Client: The target is a histidine kinase from Cellvibrionaceae, possibly a single domain of it: MTSSVDAETLTMLKDVMEDDFDTLITTYVDDVVARIPRLKAALGSQNFEDLRHCAHSLKGSSSNLGALPLADLCMQVETLAKEMCVEGVEPLLTQIETEFHQVKAQLEAF

The starting nanobody, numbered sequentially along its chain, is: DVQLQASGGGSVQAGGSLRLSCVASQNIYPAIVSGWYRQVPGSQRERVALIFSRLAFYAGSVEGRFTISRDNAKNSIYLQMNNLKPEDSAVYYCRAIWSRDYWGQGTQVTVSS

Co-folded model of the target and the binder:
Amino acid sequence: MTSSVDAETLTMLKDVMEDDFDTLITTYVDDVVARIPRLKAALGSQNFEDLRHCAHSLKGSSSNLGALPLADLCMQVETLAKEMCVEGVEPLLTQIETEFHQVKAQLEAF
Amino acid sequence: DVQLQASGGGSVQAGGSLRLSCVASQNIYPAIVSGWYRQVPGSQRERVALIFSRLAFYAGSVEGRFTISRDNAKNSIYLQMNNLKPEDSAVYYCRAIWSRDYWGQGTQVTVSS
Repeated sequence: MTSSVDAETLTMLKDVMEDDFDTLITTYVDDVVARIPRLKAALGSQNFEDLRHCAHSLKGSSSNLGALPLADLCMQVETLAKEMCVEGVEPLLTQIETEFHQVKAQLEAF
Repeated sequence: DVQLQASGGGSVQAGGSLRLSCVASQNIYPAIVSGWYRQVPGSQRERVALIFSRLAFYAGSVEGRFTISRDNAKNSIYLQMNNLKPEDSAVYYCRAIWSRDYWGQGTQVTVSS
């Protein structure tokens, strides 16, 4: 089973961030919690610019944290949003929620 | 190879302001972490301000006085330093972590009483 978060990246971030590491993790988790409903709302209103922007931002922060499976799902949403394509987005948002729960669990156990 | 060029240092009286710039030779946007450190001769380099994605983090001694920012179109990060104190005098270094750890050459900040 592939890890949801790269431990080597987390170790480097903990070293670099020092006292701010826990705040970084908490802030990232809170940001994802806030963005998932925004992705759903953007899909529901077919606001492809907002869908693309939100997915792009989540992709970037997830990739930098080492949450590469989550970042890949966000990239797929971003690609569909650029194409103004609704089909396939809802299943991806469900997968994003599922993957995020795994990411959150691994961050908490770190 | 990435090169970071720090600038904007100088001499200023206490209470004054300076704005540091760090221009990267390549798109700094992919950097995992970027920011500013400072060092007084004989001391360890200390963290001042960092950006991770869109989040900014500050050392307690500068919070509320310094603001870090990023301009991806200019491949640059900045440090706005307000209400400067003599203890802020140091060489300021920018740092970016990509696949490797990159440092700028530094820019001197001198704050006089």

Consultant: Every structure and binding effect here is a prediction from modeling, not a measurement.

Client: Is the Tyr29→Ser variant predicted to bind more tightly than the starting nanobody?

Consultant: Yes, more tightly, and it becomes the current lead. Neither side chain at this CDR1 position steadily touches the target. Elsewhere, binder Leu50 gains contact with target Val16 and binder Ser53 leaves target Ser61, but that hardly explains the gain.

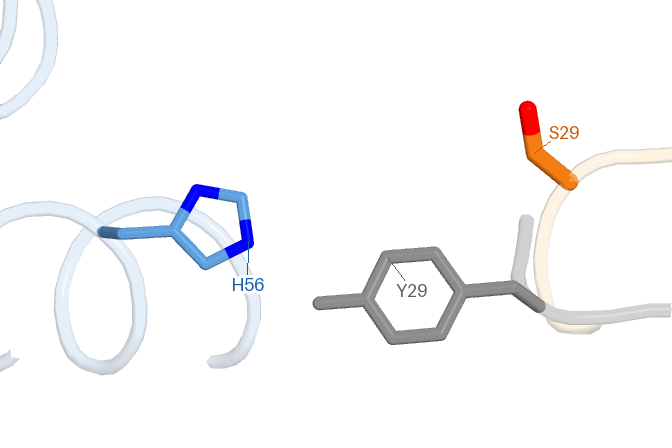
Tyr29→Ser near target His56, with the old side chain gray, the new one orange and target residues blue. Throughout, dashed lines are the polar contacts of just the one model drawn; some don't hold up in repeat predictions, and the text doesn't count them.

Client: Does Phe52→Gln + Ser53→His + Ile97→Leu improve predicted affinity?

Consultant: No, it drops sharply. In CDR2, Phe52 packs against target Leu13, Leu24, Asn64 and Leu65, whereas glutamine only hydrogen-bonds to the Asn64 backbone. His53 trades serine's hydrogen bond to Asn64 for contact with target Ser61. In CDR3, Leu97 keeps isoleucine's contacts with target Met12 and Val16. Uncovering the leucine patch is a plausible cost, though no replacement is isolated.

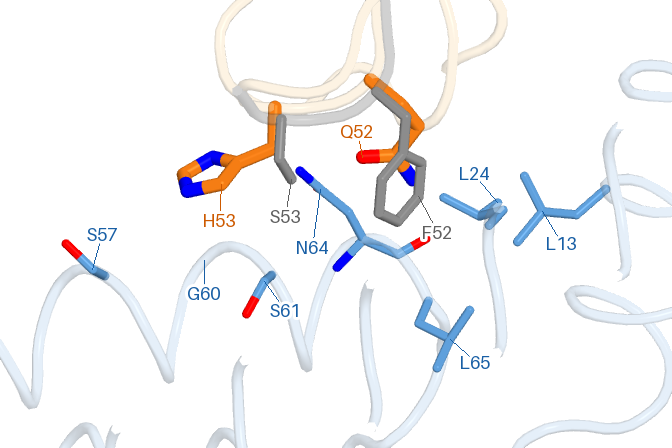
Phe52→Gln and Ser53→His with target Leu13, Leu24, Ser61, Asn64 and Leu65.

Client: Is the Ile32→Tyr version expected to be a better binder than the current lead?

Consultant: No, a poorer one. Ile32 in CDR1 rests on target Met12, while tyrosine finds no stable contact. The large ring probably fits this spot less well than a compact hydrocarbon chain.

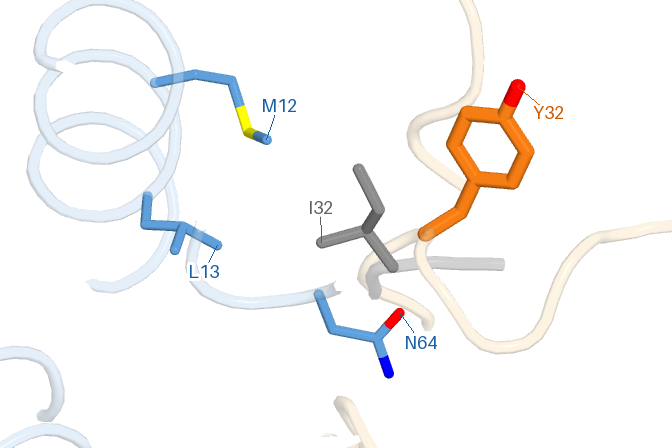
Ile32→Tyr with target Met12, Leu13 and Asn64.

Client: Before I order Ile28→Arg + Ala31→Pro + Val33→Ile, does it hurt predicted binding?

Consultant: No, it helps, and all three CDR1 replacements enter the current lead. Position 28 has no lasting target contact either way, and Pro31, like alanine, only grazes target Asn64. Val33 touches target Val16, but the longer isoleucine also reaches Leu13 and Met17. Fuller coverage of that hydrophobic surface may explain the gain, though the replacements arrive together.

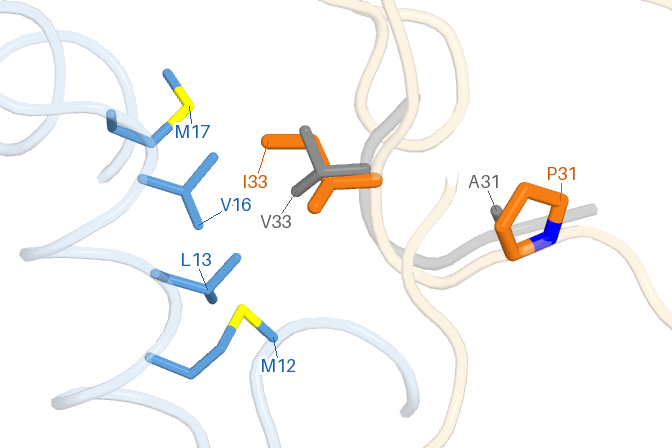
Val33→Ile and Ala31→Pro with target Met12, Leu13, Val16 and Met17.

Client: How does Ser53→Ala alter the modeled interaction?

Consultant: It is diminished. Alanine still touches target Ser61 but lacks the hydroxyl that hydrogen-bonds to target Asn64. The backbone of binder Ile32 picks up a bond to Asn64, yet serine still seems better suited to this polar spot.

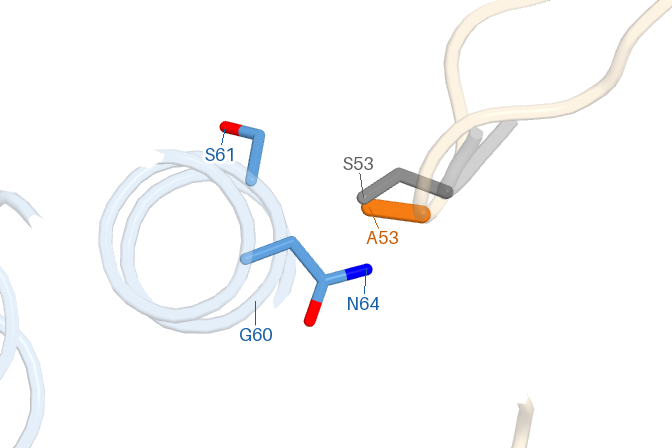
Ser53→Ala with target Gly60, Ser61 and Asn64.

Client: Following Phe52→Ala + Ser53→Leu + Phe57→Ser, how does predicted binding compare with the current lead?

Consultant: It is far worse. Ala52 touches target Met17 and Leu24 but loses Leu13, Asn64 and Leu65. Leu53 leaves target Ser61 and Asn64 for Leu24, Thr27 and Tyr28. Ser57 swaps the ring's packing on target Met17, Asp20 and Leu24 for a hydrogen bond to Asp20. Removing both CDR2 rings probably hollows out the interface, but the blame cannot be divided.

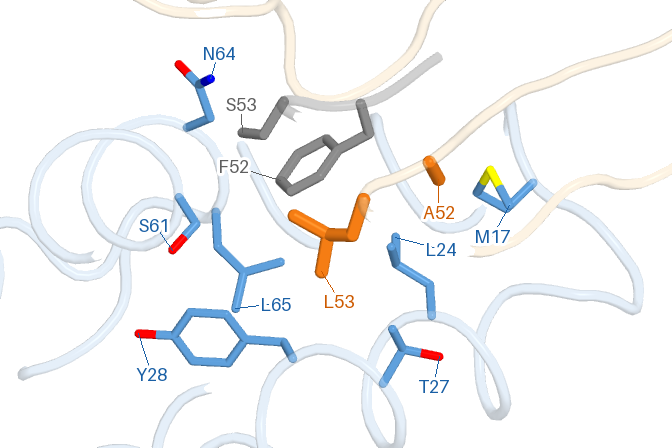
Phe52→Ala and Ser53→Leu with target Met17, Leu24, Thr27, Tyr28, Asn64 and Leu65.

Client: With Phe57→Ser alone, is the variant predicted to bind more tightly than the current lead?

Consultant: No, much less tightly. Serine again bonds to target Asp20 and gives up Met17 and Leu24. The nanobody shifts, and its Phe52 loses target Leu13 and Asn64. The ring at 57 appears to brace the whole arrangement.

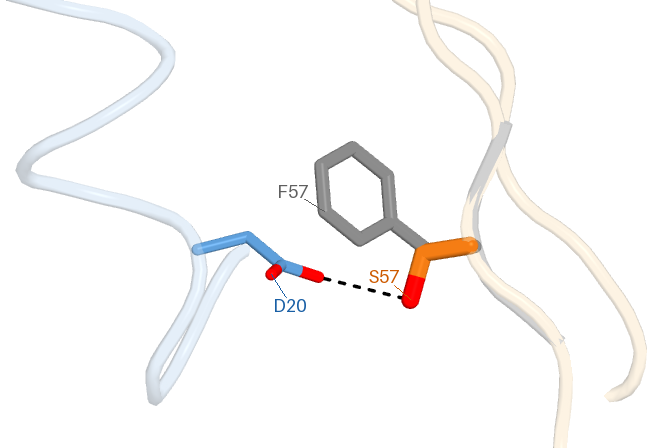
Phe57→Ser with target Asp20, the old binder laid onto the new pose.

Client: Does Ile32→Thr improve computed affinity?

Consultant: No, it drops. In the current lead, Ile32 touches target Met12 and Asn64, and threonine keeps only Asn64. It branches like isoleucine but is shorter and more polar, which likely suits the methionine less well.

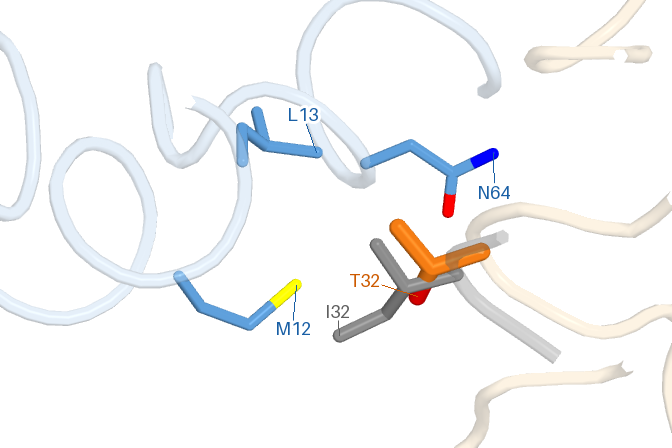
Ile32→Thr with target Met12, Leu13 and Asn64.

Client: Is the Phe57→Leu version predicted to be the better binder?

Consultant: No, it is much poorer than the current lead. Leucine touches target Thr23 instead of Met17, Asp20 and Leu24, and binder Phe52 again loses target Leu13. Hydrophobic character alone seems insufficient at 57, where the ring's reach and flat shape probably matter.

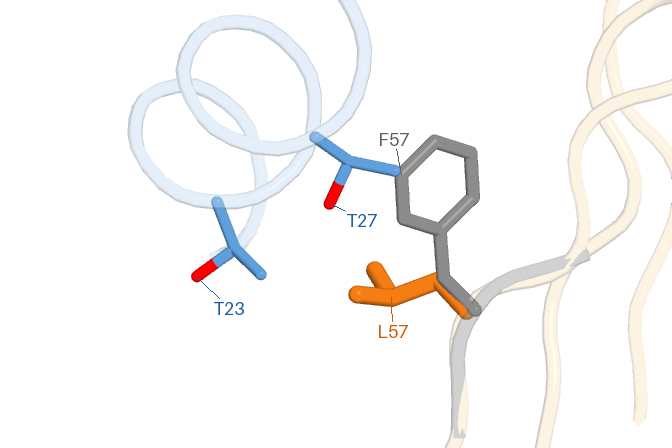
Phe57→Leu with target Thr23 and Thr27, the old binder laid onto the new pose.

Client: Would Leu55→Ile hurt predicted binding?

Consultant: No, it is essentially neutral, and the current lead keeps leucine. Both isomers pack against target Thr27 from CDR2, so moving the branch apparently matters little, even though binder Ile33 loses touch with target Leu13.

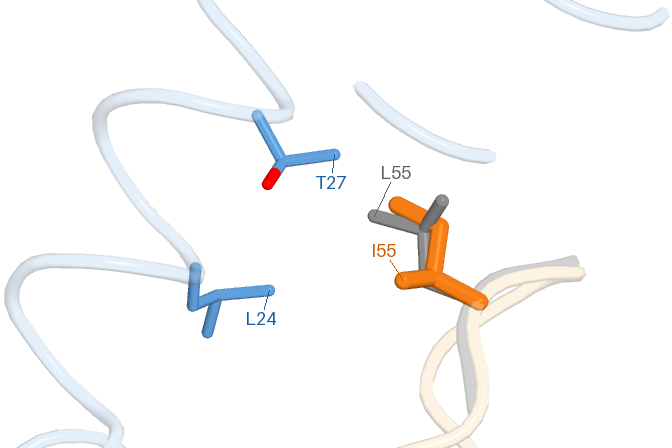
Leu55→Ile with target Leu24 and Thr27.

Client: State how Ile32→Phe alters the predicted interaction.

Consultant: It is greatly diminished. Isoleucine sits against target Met12 and Asn64, but with phenylalanine the model settles on no reliable arrangement, so the new contacts are unknown. Together with tyrosine, this suggests a poor fit for rings here.

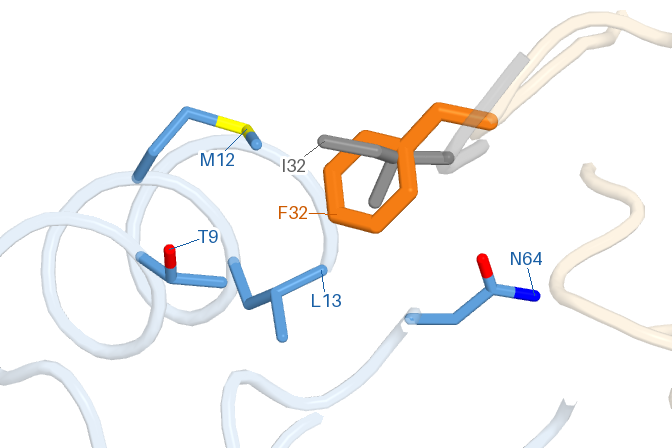
Ile32→Phe with target Thr9, Met12, Leu13 and Asn64.

Client: After Arg28→Ile + Ile33→Val + Arg54→Glu, how does modeled binding compare with the current lead?

Consultant: It is worse. Position 28 still has no steady contact, and Val33 retains target Val16 but loses Leu13 and Met17. In CDR2, Glu54 removes a positive charge near target Arg35 without gaining a stable partner. The result fits a preference for isoleucine at 33, without isolating it.

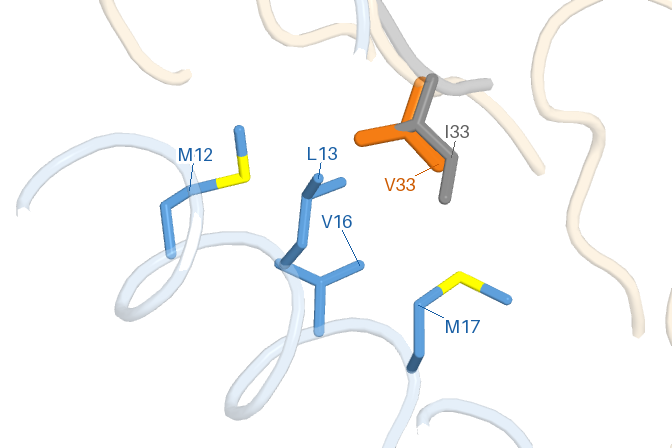
Ile33→Val with target Met12, Leu13, Val16 and Met17.

Client: Is the Leu55→Phe variant expected to bind more tightly than the current lead?

Consultant: Yes, much more tightly, and it takes over as the current lead. The ring keeps leucine's contact with target Thr27 and extends along the helix to Asp31, which now forms a salt bridge with binder Arg54. The hydrogen bond to target Asn64 passes from binder Ser53 to the Ile32 backbone, and binder Phe57 leaves target Asp20. Broader packing and the new charge pair probably drive the gain.

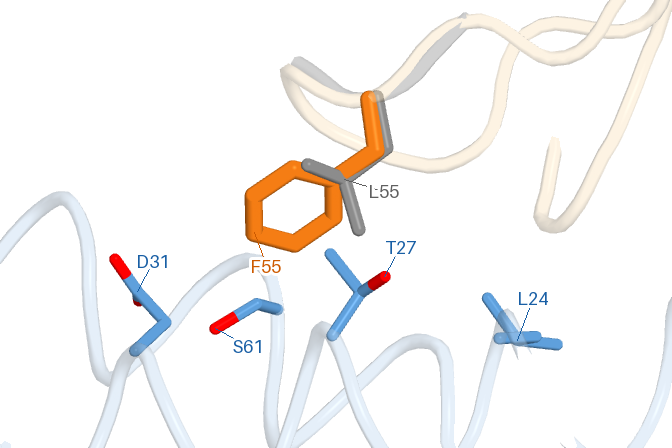
Leu55→Phe with target Leu24, Thr27, Asp31 and Ser61.

Client: Does Ser53→Leu on its own improve predicted affinity?

Consultant: No, it falls steeply. Both residues touch target Ser61, but the backbone bond from binder Ile32 to target Asn64 disappears. Ser53 has no hydrogen bond to Asn64 to lose in this lead, so bulk in a tight, polar space is the likelier problem.

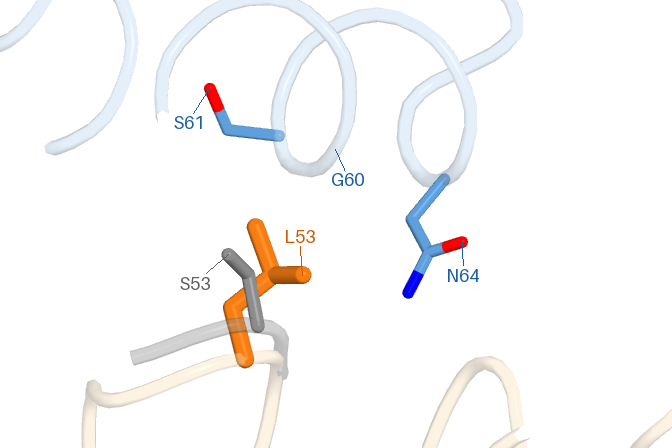
Ser53→Leu with target Gly60, Ser61 and Asn64.

Client: Is the Phe52→Tyr version computed to be a better binder than the current lead?

Consultant: No, a far poorer one. Tyrosine keeps the ring's packing and adds hydrogen bonds to the backbone of target Ser61 and Leu65. However, binder Ile32 loses its bond to target Asn64, and binder Arg47 loses its bond to the backbone of target Met17. Accommodating a hydroxyl among the leucines may cost more than the new bonds repay.

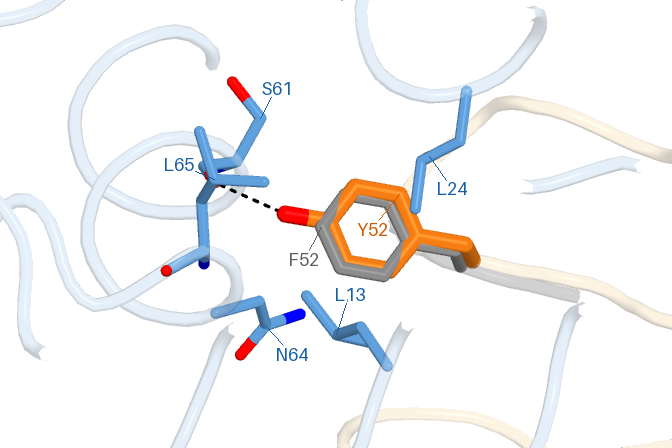
Phe52→Tyr with target Leu13, Leu24, Ser61, Asn64 and Leu65.

Client: Before Ile32→Asp goes on the order sheet, is it predicted to hurt binding?

Consultant: Yes, binding suffers badly. Aspartate only brushes target Met12 and loses both the packing and the backbone bond with target Asn64. A short, charged side chain is probably a poor partner for this hydrophobic surface.

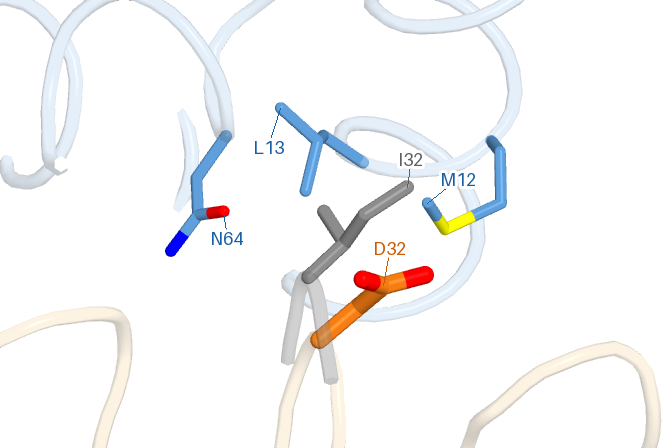
Ile32→Asp with target Met12, Leu13 and Asn64.

Client: Which design is best overall?

Consultant: The one carrying Ile28→Arg + Tyr29→Ser + Ala31→Pro + Val33→Ile + Leu55→Phe. It is predicted to bind far better than the starting nanobody, with a confidently modeled interface. Its sequence is: DVQLQASGGGSVQAGGSLRLSCVASQNRSPPIISGWYRQVPGSQRERVALIFSRFAFYAGSVEGRFTISRDNAKNSIYLQMNNLKPEDSAVYYCRAIWSRDYWGQGTQVTVSS

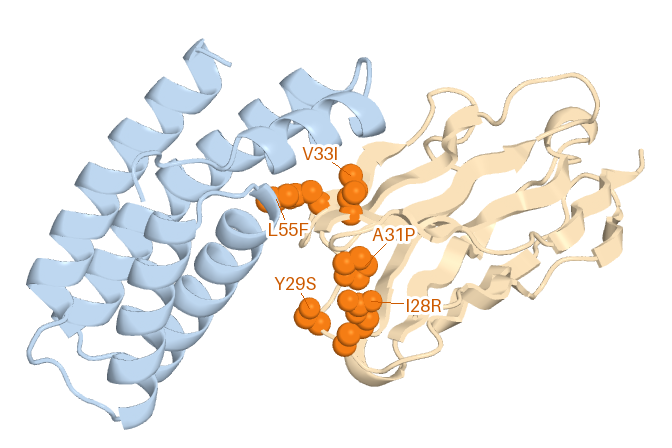
The final complex, with the target pale blue, the binder pale orange and side chains that differ from the start as orange spheres.

Client: What does this target want from a binder?

Consultant: The predictions favor close hydrophobic packing on its helices. Binder Phe52 covers target Leu13, Leu24, Asn64 and Leu65, while binder Phe57 covers target Met17, Thr23 and Leu24. At binder position 55, phenylalanine spans target Thr27 and Asp31 and outperforms leucine. Isoleucine is favored at binder 32, against target Met12 and Asn64, and probably at 33, against target Met12, Leu13, Val16 and Met17. Binder 53 does best as a small, polar serine beside target Ser61.

Charge pairs complete the modeled interface: framework Arg47 with target Glu18 and Asp20, and binder Arg54 with target Asp31, although neither arginine is varied alone.

The predictions argue against shrinking the ring at binder 57, adding a hydroxyl at 52, placing alanine or leucine at 53, and putting aromatic, polar or charged side chains at 32. Here, a new hydrogen bond is not expected to make up for a disturbed hydrophobic fit.